# Reshaping a nanobody against UPF0147 protein GF311_01130

A tyrosine, one helical turn from a pair of aspartates, marks the nanobody's site on UPF0147 protein GF311_01130. All structures and binding changes here are computed, reflecting a prediction of each variant's interface rather than a measurement.

Target: MSTGKEFTEEVKEAFENVEKLLNGMMKDRSVPRNIKRVAQRAIDALHNEEESPGVIASNVIYMVDDLSQDPNIPFHVRTSVYRILSLLENIQD

Starting nanobody: QLQLVESGGGLVQAGGSMRLSCAASRNIIPYIMGWHRQAPGKQRELVAKIRLDETDYADSVKGRFTISRDNTKNTVYLQMNSLKVEDTAVYYCAARLRALGATYWGQGTQVTVSS

Co-folded model of the target and the binder:
Amino acid sequence: MSTGKEFTEEVKEAFENVEKLLNGMMKDRSVPRNIKRVAQRAIDALHNEEESPGVIASNVIYMVDDLSQDPNIPFHVRTSVYRILSLLENIQD
Amino acid sequence: QLQLVESGGGLVQAGGSMRLSCAASRNIIPYIMGWHRQAPGKQRELVAKIRLDETDYADSVKGRFTISRDNTKNTVYLQMNSLKVEDTAVYYCAARLRALGATYWGQGTQVTVSS
């Protein structure tokens, strides 16, 4: 697999928007550390140069979907989870 | 969106075996995949579900049915052994994410168990 992947413009835009949402969580003092830990893992997964867009999207979806089960999740983080899922659900190889 | 297509249903004698397949139009890795069934005049009920390697079964099918997945084929299977007349139903493949309230459904496949 190529390490310098050529993603479509739609995929690039979706991944950029997802990363912005995850970075927003990282910068937000109201977001608990355990949620930030997951958000960082998702950011790392977005930049996995060994994987295809579909696999990257699937891994990020899996990580953020688990956040929805945290009883301490802030409302705005839950909203961001929905947006991330919406951006990624149609990305496949 | 996500499309699910079941196959493998048909007529089988009690005590027999049958394997159902559910092909998905995209990567199933993040989804809770499941099989539900609906017998005539009854409510649709969960039979089995799988998320990654975690499985769960209805009590009525434990030890007889096995759910499995092949992520490389985007396919989920239901192996049904020791079939009973009571297992007669339309079997539906389902997929959902925990965060979302909606479930994606297949169109169903008929399983008929004759005595």

Numbering is sequential along each chain. Residues named from 54 to 93 are the target's, and all others are the nanobody's.

## Ile29→Phe and Ala102→Arg

Ile29 in CDR1 only grazes target Ser58, and Ala102 in CDR3 has no lasting contact. What do larger replacements do?

Predicted affinity is higher, and this variant becomes the current lead. Phe29 rests against Ser58 and Tyr62, while Arg102 forms a salt bridge with Glu89. Either could outweigh Arg51's lost bridge to Asp65.

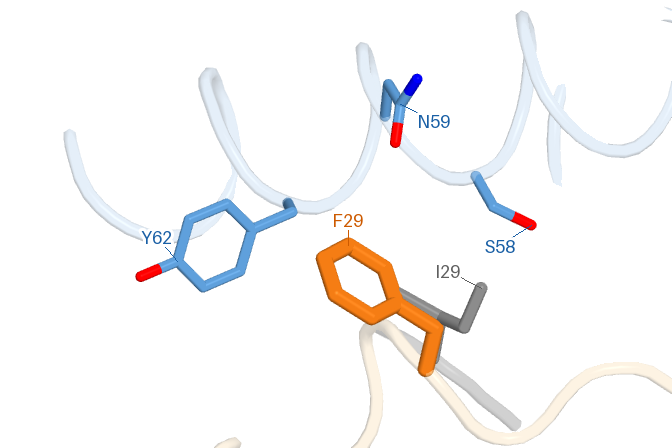
Ile29→Phe beside Ser58, Asn59 and Tyr62, with the old side chain gray, the new orange and target residues blue. Throughout, dashed lines are the polar contacts of just the one model drawn; the discussion ignores those that don't recur across predictions.

## Arg51→Pro and Leu97→Lys

Arg51 in CDR2 engages target Tyr62 and Asp66, while Leu97 in CDR3 touches Ile61 and Asp65. How do proline and lysine fare?

The modelled interaction gets far weaker, with no reliable pose. Proline cannot keep the Asp66 salt bridge, and lysine may bury charge against Ile61.

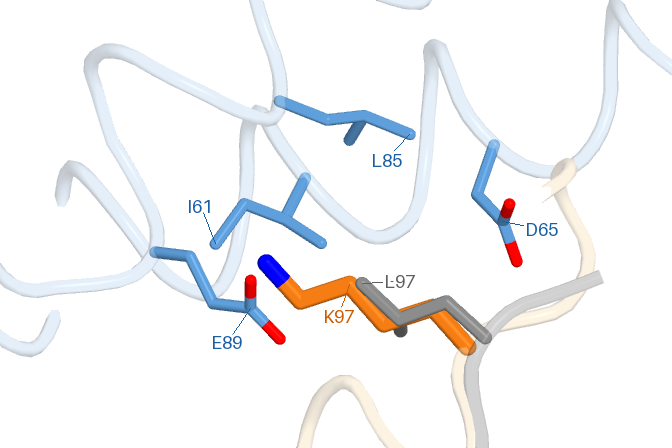
Leu97→Lys overlaid on the lead's pose, near Ile61 and Asp65.

## Phe29→Asn and Pro30→His

Both CDR1 residues touch target Ser58 and Tyr62, and Pro30 also meets Ile61. What if both become polar?

The predicted loss is large, and placement is uncertain. This patch probably prefers nonpolar rings.

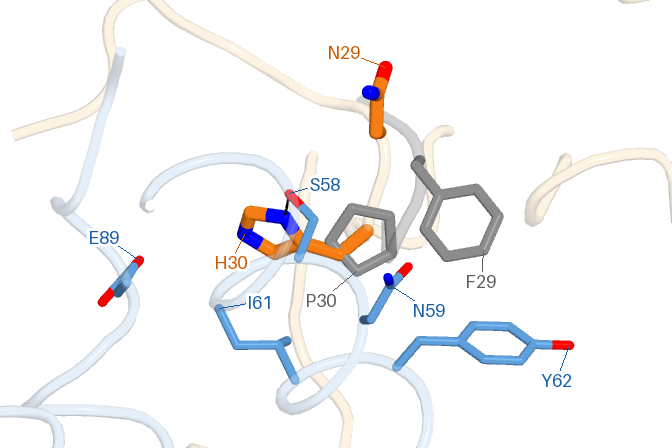
Phe29→Asn and Pro30→His near Ser58, Ile61 and Tyr62.

## Leu97→Arg and Leu100→Glu

In CDR3, Leu97 covers target Ile61 and Asp65, and Leu100 covers Leu85. What does adding charges do?

It is expected to reduce affinity sharply. No dependable pose emerges, perhaps because charged groups shed water poorly against hydrophobic partners.

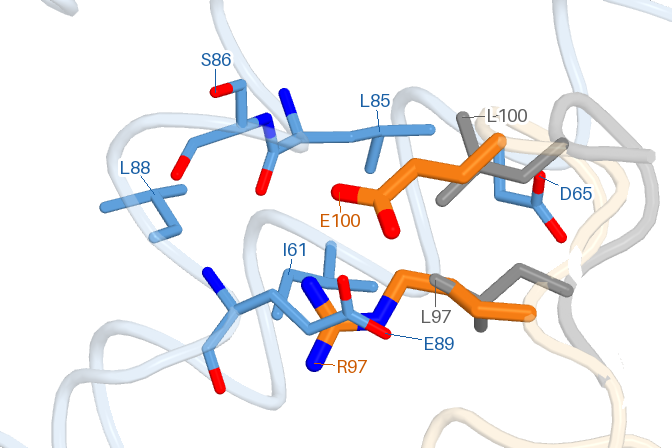
Leu97→Arg and Leu100→Glu overlaid on the lead's pose, near Ile61 and Leu85.

## Arg51→Leu and Arg98→Tyr

Both arginines form salt bridges with target Asp66. How do uncharged replacements compare?

Predicted affinity is much lower, without a settled pose. Removing two positive charges plausibly spoils the match to the aspartate pair.

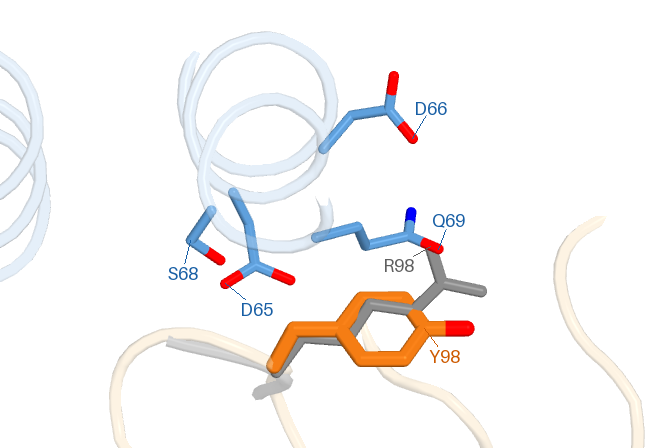
Arg98→Tyr near Asp65, Asp66 and Gln69.

## Arg26→Asn and Pro30→Ile

Arg26 in CDR1 hydrogen-bonds to target Asn90 and the Glu89 backbone, while Pro30 meets Ser58, Ile61 and Tyr62. What follows their replacement?

The modelled interaction gets weaker. Asn26 touches Gln92 instead, and Ile30 misses Tyr62. Leu97 also loses its packing, and these losses apparently outweigh new contacts by Phe29, Arg98 and Leu100.

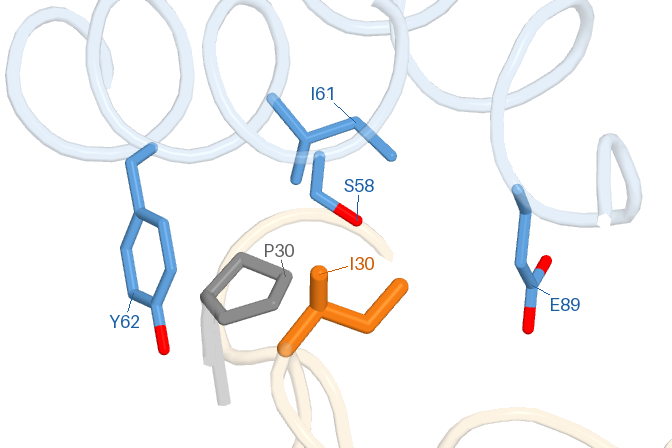
Pro30→Ile near Ser58, Ile61 and Tyr62.

## Phe29→Tyr and Tyr31→Ser

Phe29 lies against target Ser58 and Tyr62, and Tyr31 hydrogen-bonds to Glu89. What if one gains a hydroxyl and the other shrinks?

The pair is predicted to weaken binding greatly, leaving the pose unresolved. Serine may not reach Glu89, and the added hydroxyl may fit poorly.

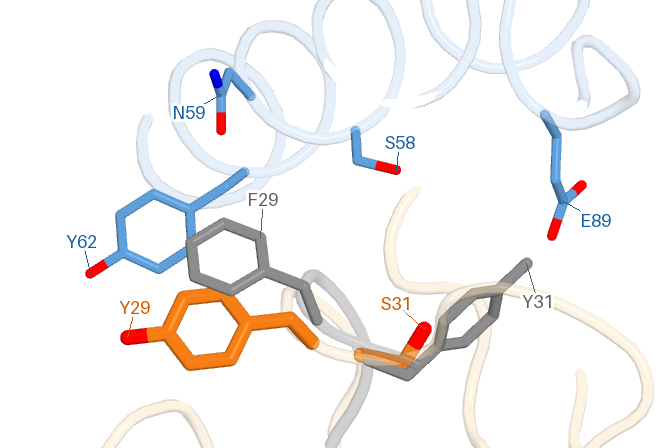
Phe29→Tyr and Tyr31→Ser overlaid on the lead's pose, near Tyr62 and Glu89.

## Leu97→Asn and Ala99→Tyr

Leu97 contacts target Ile61 and Asp65, while Ala99 touches Tyr82 and bonds through its backbone to Asp65. How do an amide and a ring fare?

A large predicted loss follows, with no trustworthy pose. Asparagine likely covers Ile61 poorly, and rigid tyrosine may crowd the helices.

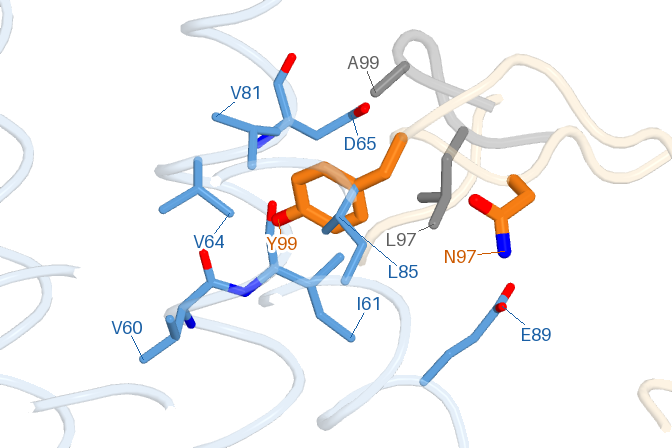
Leu97→Asn and Ala99→Tyr overlaid on the lead's pose, near Ile61, Asp65 and Val81.

## Leu52→Gly and Ala99→Leu

Leu52 in CDR2 leans on target Tyr62, and Ala99 on Tyr82. What comes of shrinking one and enlarging the other?

Predicted affinity is about unchanged, so the current lead stays. Gly52 hardly reaches Tyr62, while Leu99 keeps its backbone bond and meets Ser68, Arg78 and Val81. The effects may cancel, or both may be small.

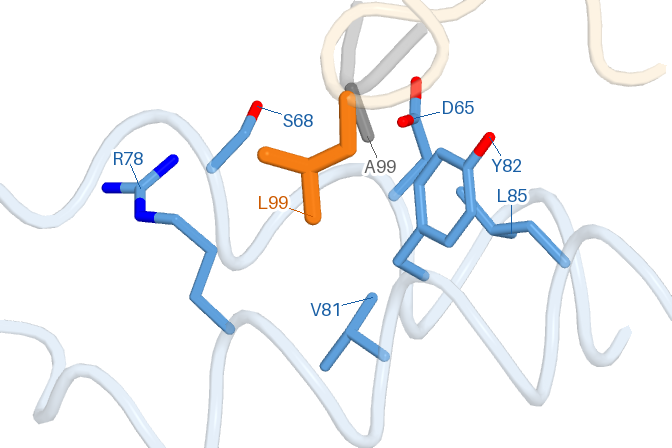
Ala99→Leu near Ser68, Arg78 and Val81.

## Asn27→Gln and Pro30→Tyr

Asn27 hydrogen-bonds to target Ser58, which Pro30 touches along with Ile61 and Tyr62. What if both grow?

The modelled interaction gets much weaker, and its geometry is unclear. Extra bulk may push CDR1 off the helix.

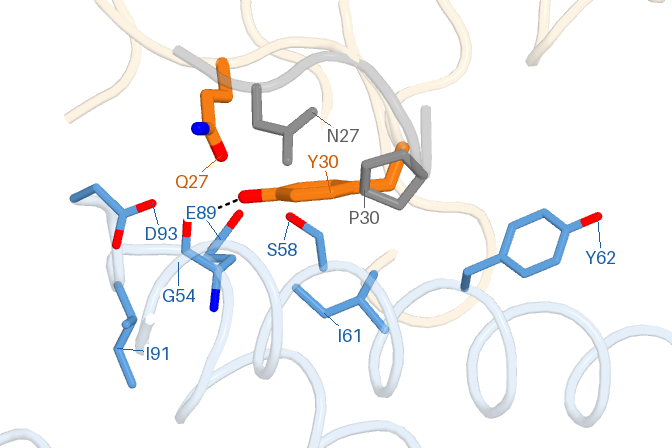
Asn27→Gln and Pro30→Tyr near Ser58, Ile61 and Tyr62.

## Tyr31→Lys and Arg51→Tyr

Tyr31 hydrogen-bonds to target Glu89, and Arg51 pairs with Asp66. What happens when ring and charge trade places?

The exchange is expected to reduce affinity greatly, with no firm pose. Lysine could pair with Glu89, but each acid may need a precisely placed partner.

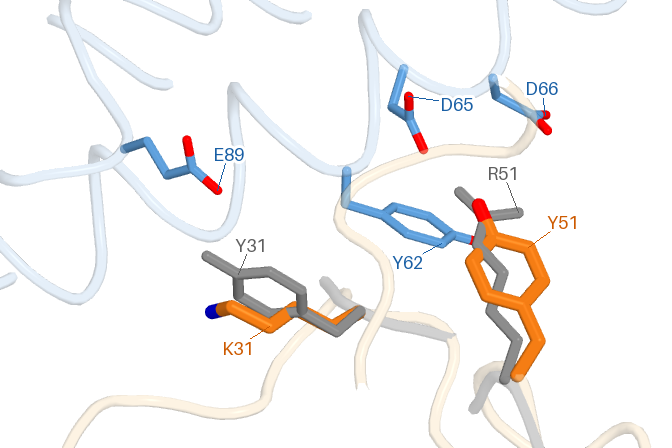
Tyr31→Lys and Arg51→Tyr overlaid on the lead's pose, near Asp66 and Glu89.

## Pro30→Tyr and Tyr104→Lys

Pro30 sits against target Ser58, Ile61 and Tyr62, while Tyr104 in CDR3 hydrogen-bonds to Glu89. How does this pairing fare?

Predicted affinity is far lower. Without a reliable pose, crowding at position 30 and loss of the tyrosine's bond both remain plausible causes.

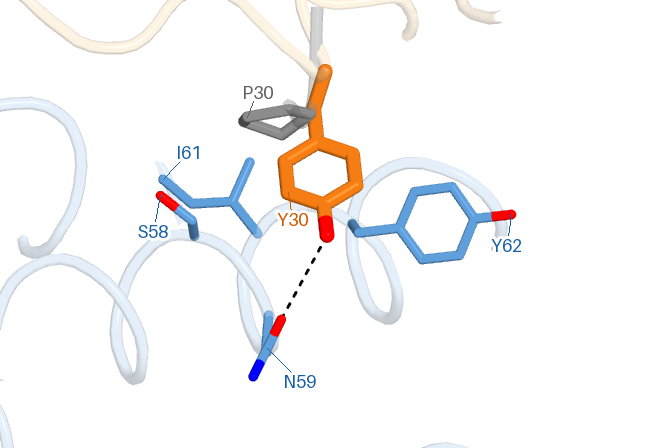
Pro30→Tyr near Ser58, Asn59, Ile61 and Tyr62.

## Leu52→Gly and Leu97→Ile

Leu52 touches target Tyr62, and Leu97 touches Ile61 and Asp65. What if one loses its side chain and the other branches closer to the backbone?

The predicted gain is large, and both replacements enter the current lead. Gly52 only brushes Tyr62. Ile97 adds Glu89 to its contacts, and Leu100 spreads onto Tyr82, Ser86 and Glu89, although Arg98 loses its Asp66 bridge and Pro30 leaves Tyr62. Isoleucine may seat CDR3 more snugly, but neither replacement is tested alone.

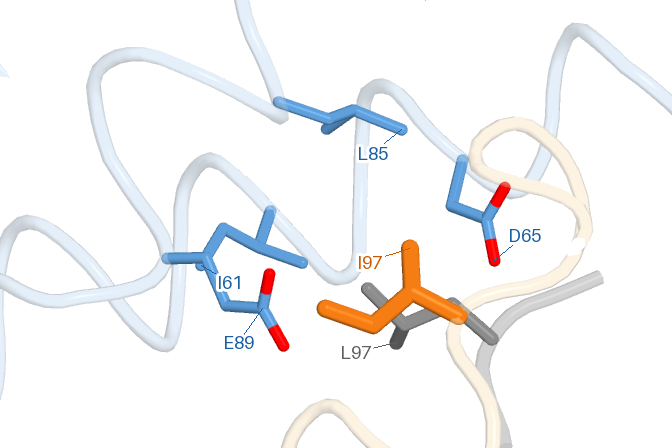
Leu97→Ile near Ile61, Asp65, Leu85 and Glu89.

## Arg26→Ser and Pro30→Tyr

Arg26 now reaches target Glu89, Asn90 and Gln92, and Pro30 meets Ser58 and Ile61. What do serine and tyrosine do?

They are predicted to weaken binding severely, and no clear pose results. Serine is probably too short for arginine's hydrogen bonds, and tyrosine too bulky for proline's place.

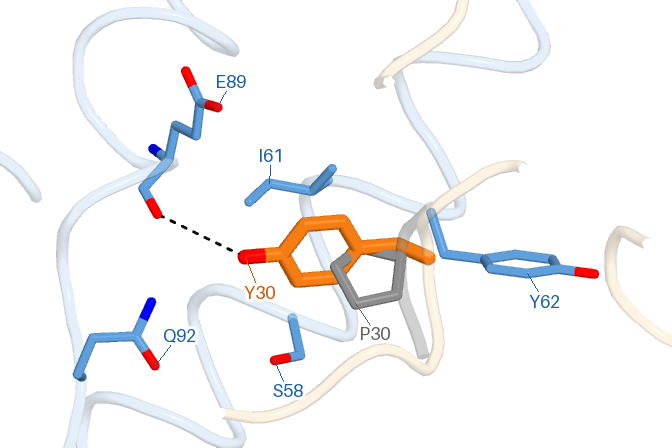
Pro30→Tyr near Ser58, Ile61 and Glu89.

## Arg26→Glu and Arg98→Tyr

Arg26 bonds to target Glu89 and Asn90, while Arg98 bonds to Asp65 and touches Ser68 and Gln69. How do an acid and a ring compare?

Predicted affinity is much lower, with placement in doubt. The acidic site may repel Glu26 and miss both positive charges.

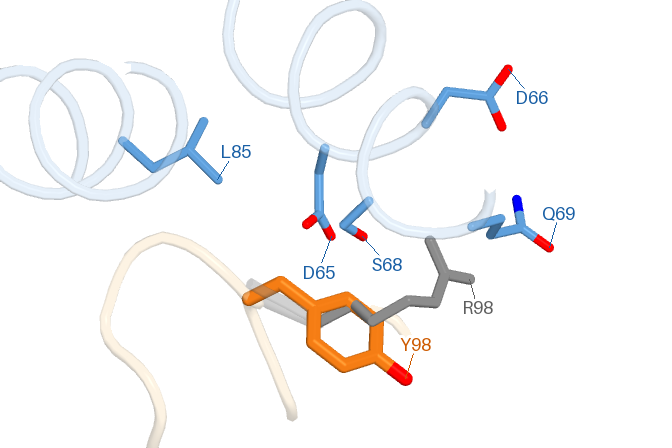
Arg98→Tyr overlaid on the lead's pose, near Asp65, Ser68 and Gln69.

## Pro30→Met and Ile97→Tyr

Pro30 and Ile97 both rest on target Ile61. What does more bulk do there?

The modelled interaction gets far weaker and lacks a definite pose. Space around Ile61 is probably limited.

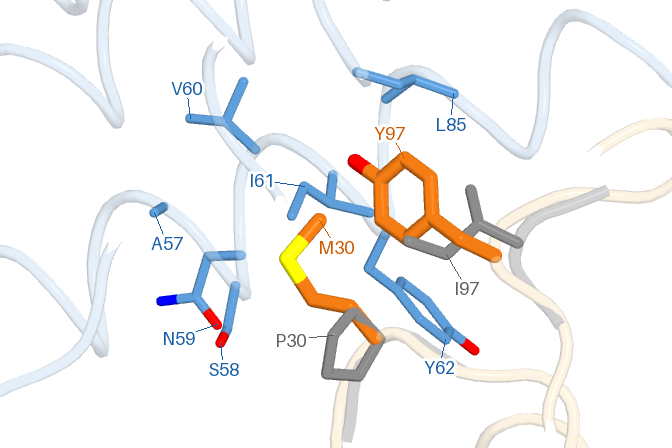
Pro30→Met and Ile97→Tyr overlaid on the lead's pose, near Ser58, Ile61 and Leu85.

## Leu100→Asn and Tyr104→Lys

Leu100 spans target Tyr82, Leu85, Ser86 and Glu89, and Tyr104 bonds to Glu89. What if both become more polar?

The predicted loss is large. Neither new residue holds a contact, and Tyr31 and Ile97 also leave Glu89, suggesting that this side of the interface loosens without its hydrophobic packing and hydrogen bond.

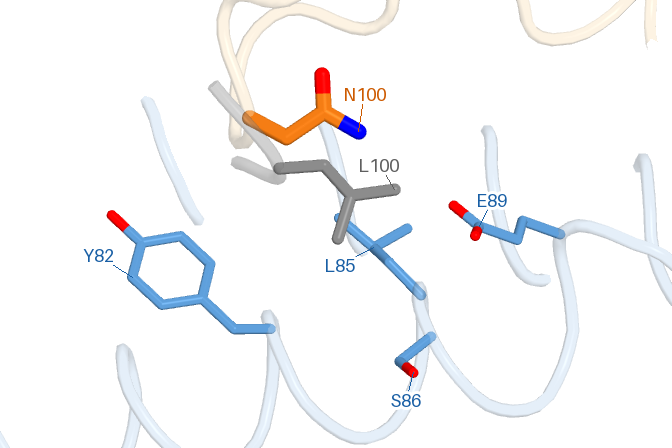
Leu100→Asn near Tyr82, Leu85, Ser86 and Glu89.

## Ala99→Met and Arg102→Glu

Ala99 bonds through its backbone to target Asp65, while Arg102 no longer has a stable partner. What do extra length and reversed charge bring?

They are expected to reduce affinity sharply. Met99 keeps the bond and adds Ser68, Arg78, Val81, Tyr82 and Leu85, while Glu102 stays unpaired. Tyr31 loses Glu89, and Leu100 loses Ser86. Contacts alone explain little here, though Glu102 may repel Glu89.

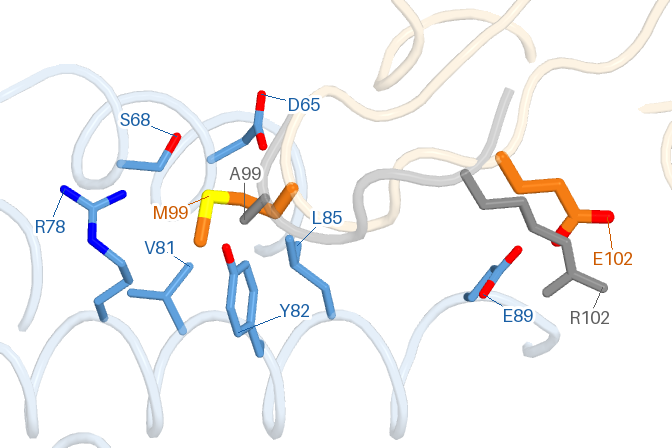
Ala99→Met and Arg102→Glu near Asp65, Val81, Tyr82 and Glu89.

## Arg51→Trp and Leu100→Met

Arg51 bonds to target Asp66 and the Tyr62 backbone, and Leu100 covers Tyr82, Leu85, Ser86 and Glu89. How do tryptophan and methionine fare?

Predicted affinity is far lower. Trp51 touches the same residues without bonding, and Met100 keeps only Tyr82 and Leu85. Arg98 gains salt bridges to both aspartates, apparently too little compensation.

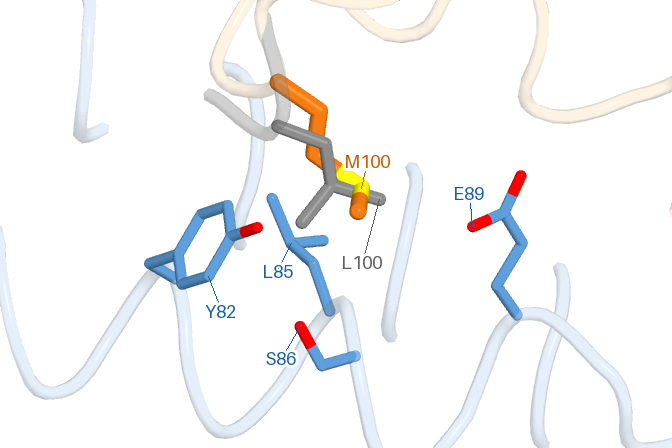
Leu100→Met near Tyr82, Leu85, Ser86 and Glu89.

## What the target asks of a binder

The best design carries Ile29→Phe, Leu52→Gly, Leu97→Ile and Ala102→Arg, and its predicted affinity is far higher than the starting nanobody's.

Final nanobody: QLQLVESGGGLVQAGGSMRLSCAASRNIFPYIMGWHRQAPGKQRELVAKIRGDETDYADSVKGRFTISRDNTKNTVYLQMNSLKVEDTAVYYCAARIRALGRTYWGQGTQVTVSS

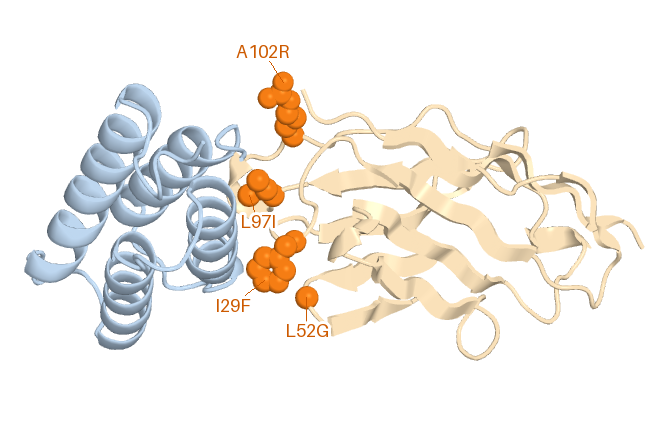
The final complex, with the target pale blue, the nanobody pale orange and changed side chains as orange spheres.

Because replacements come in pairs, preferences at single positions are inferences. The predictions favor close nonpolar packing: Phe29 on target Tyr62, compact Pro30 and Ile97 on Ile61, and Leu100 around Leu85. They also favor polar partners for the acidic surroundings, with arginines at 26, 51 and 98, Asn27 at Ser58, and Tyr31 and Tyr104 bonding to Glu89. Small residues suffice at 52 and 99.

The predictions disfavor larger residues at 30, polar or charged ones at 97 and 100, and added acids at 26 or 102.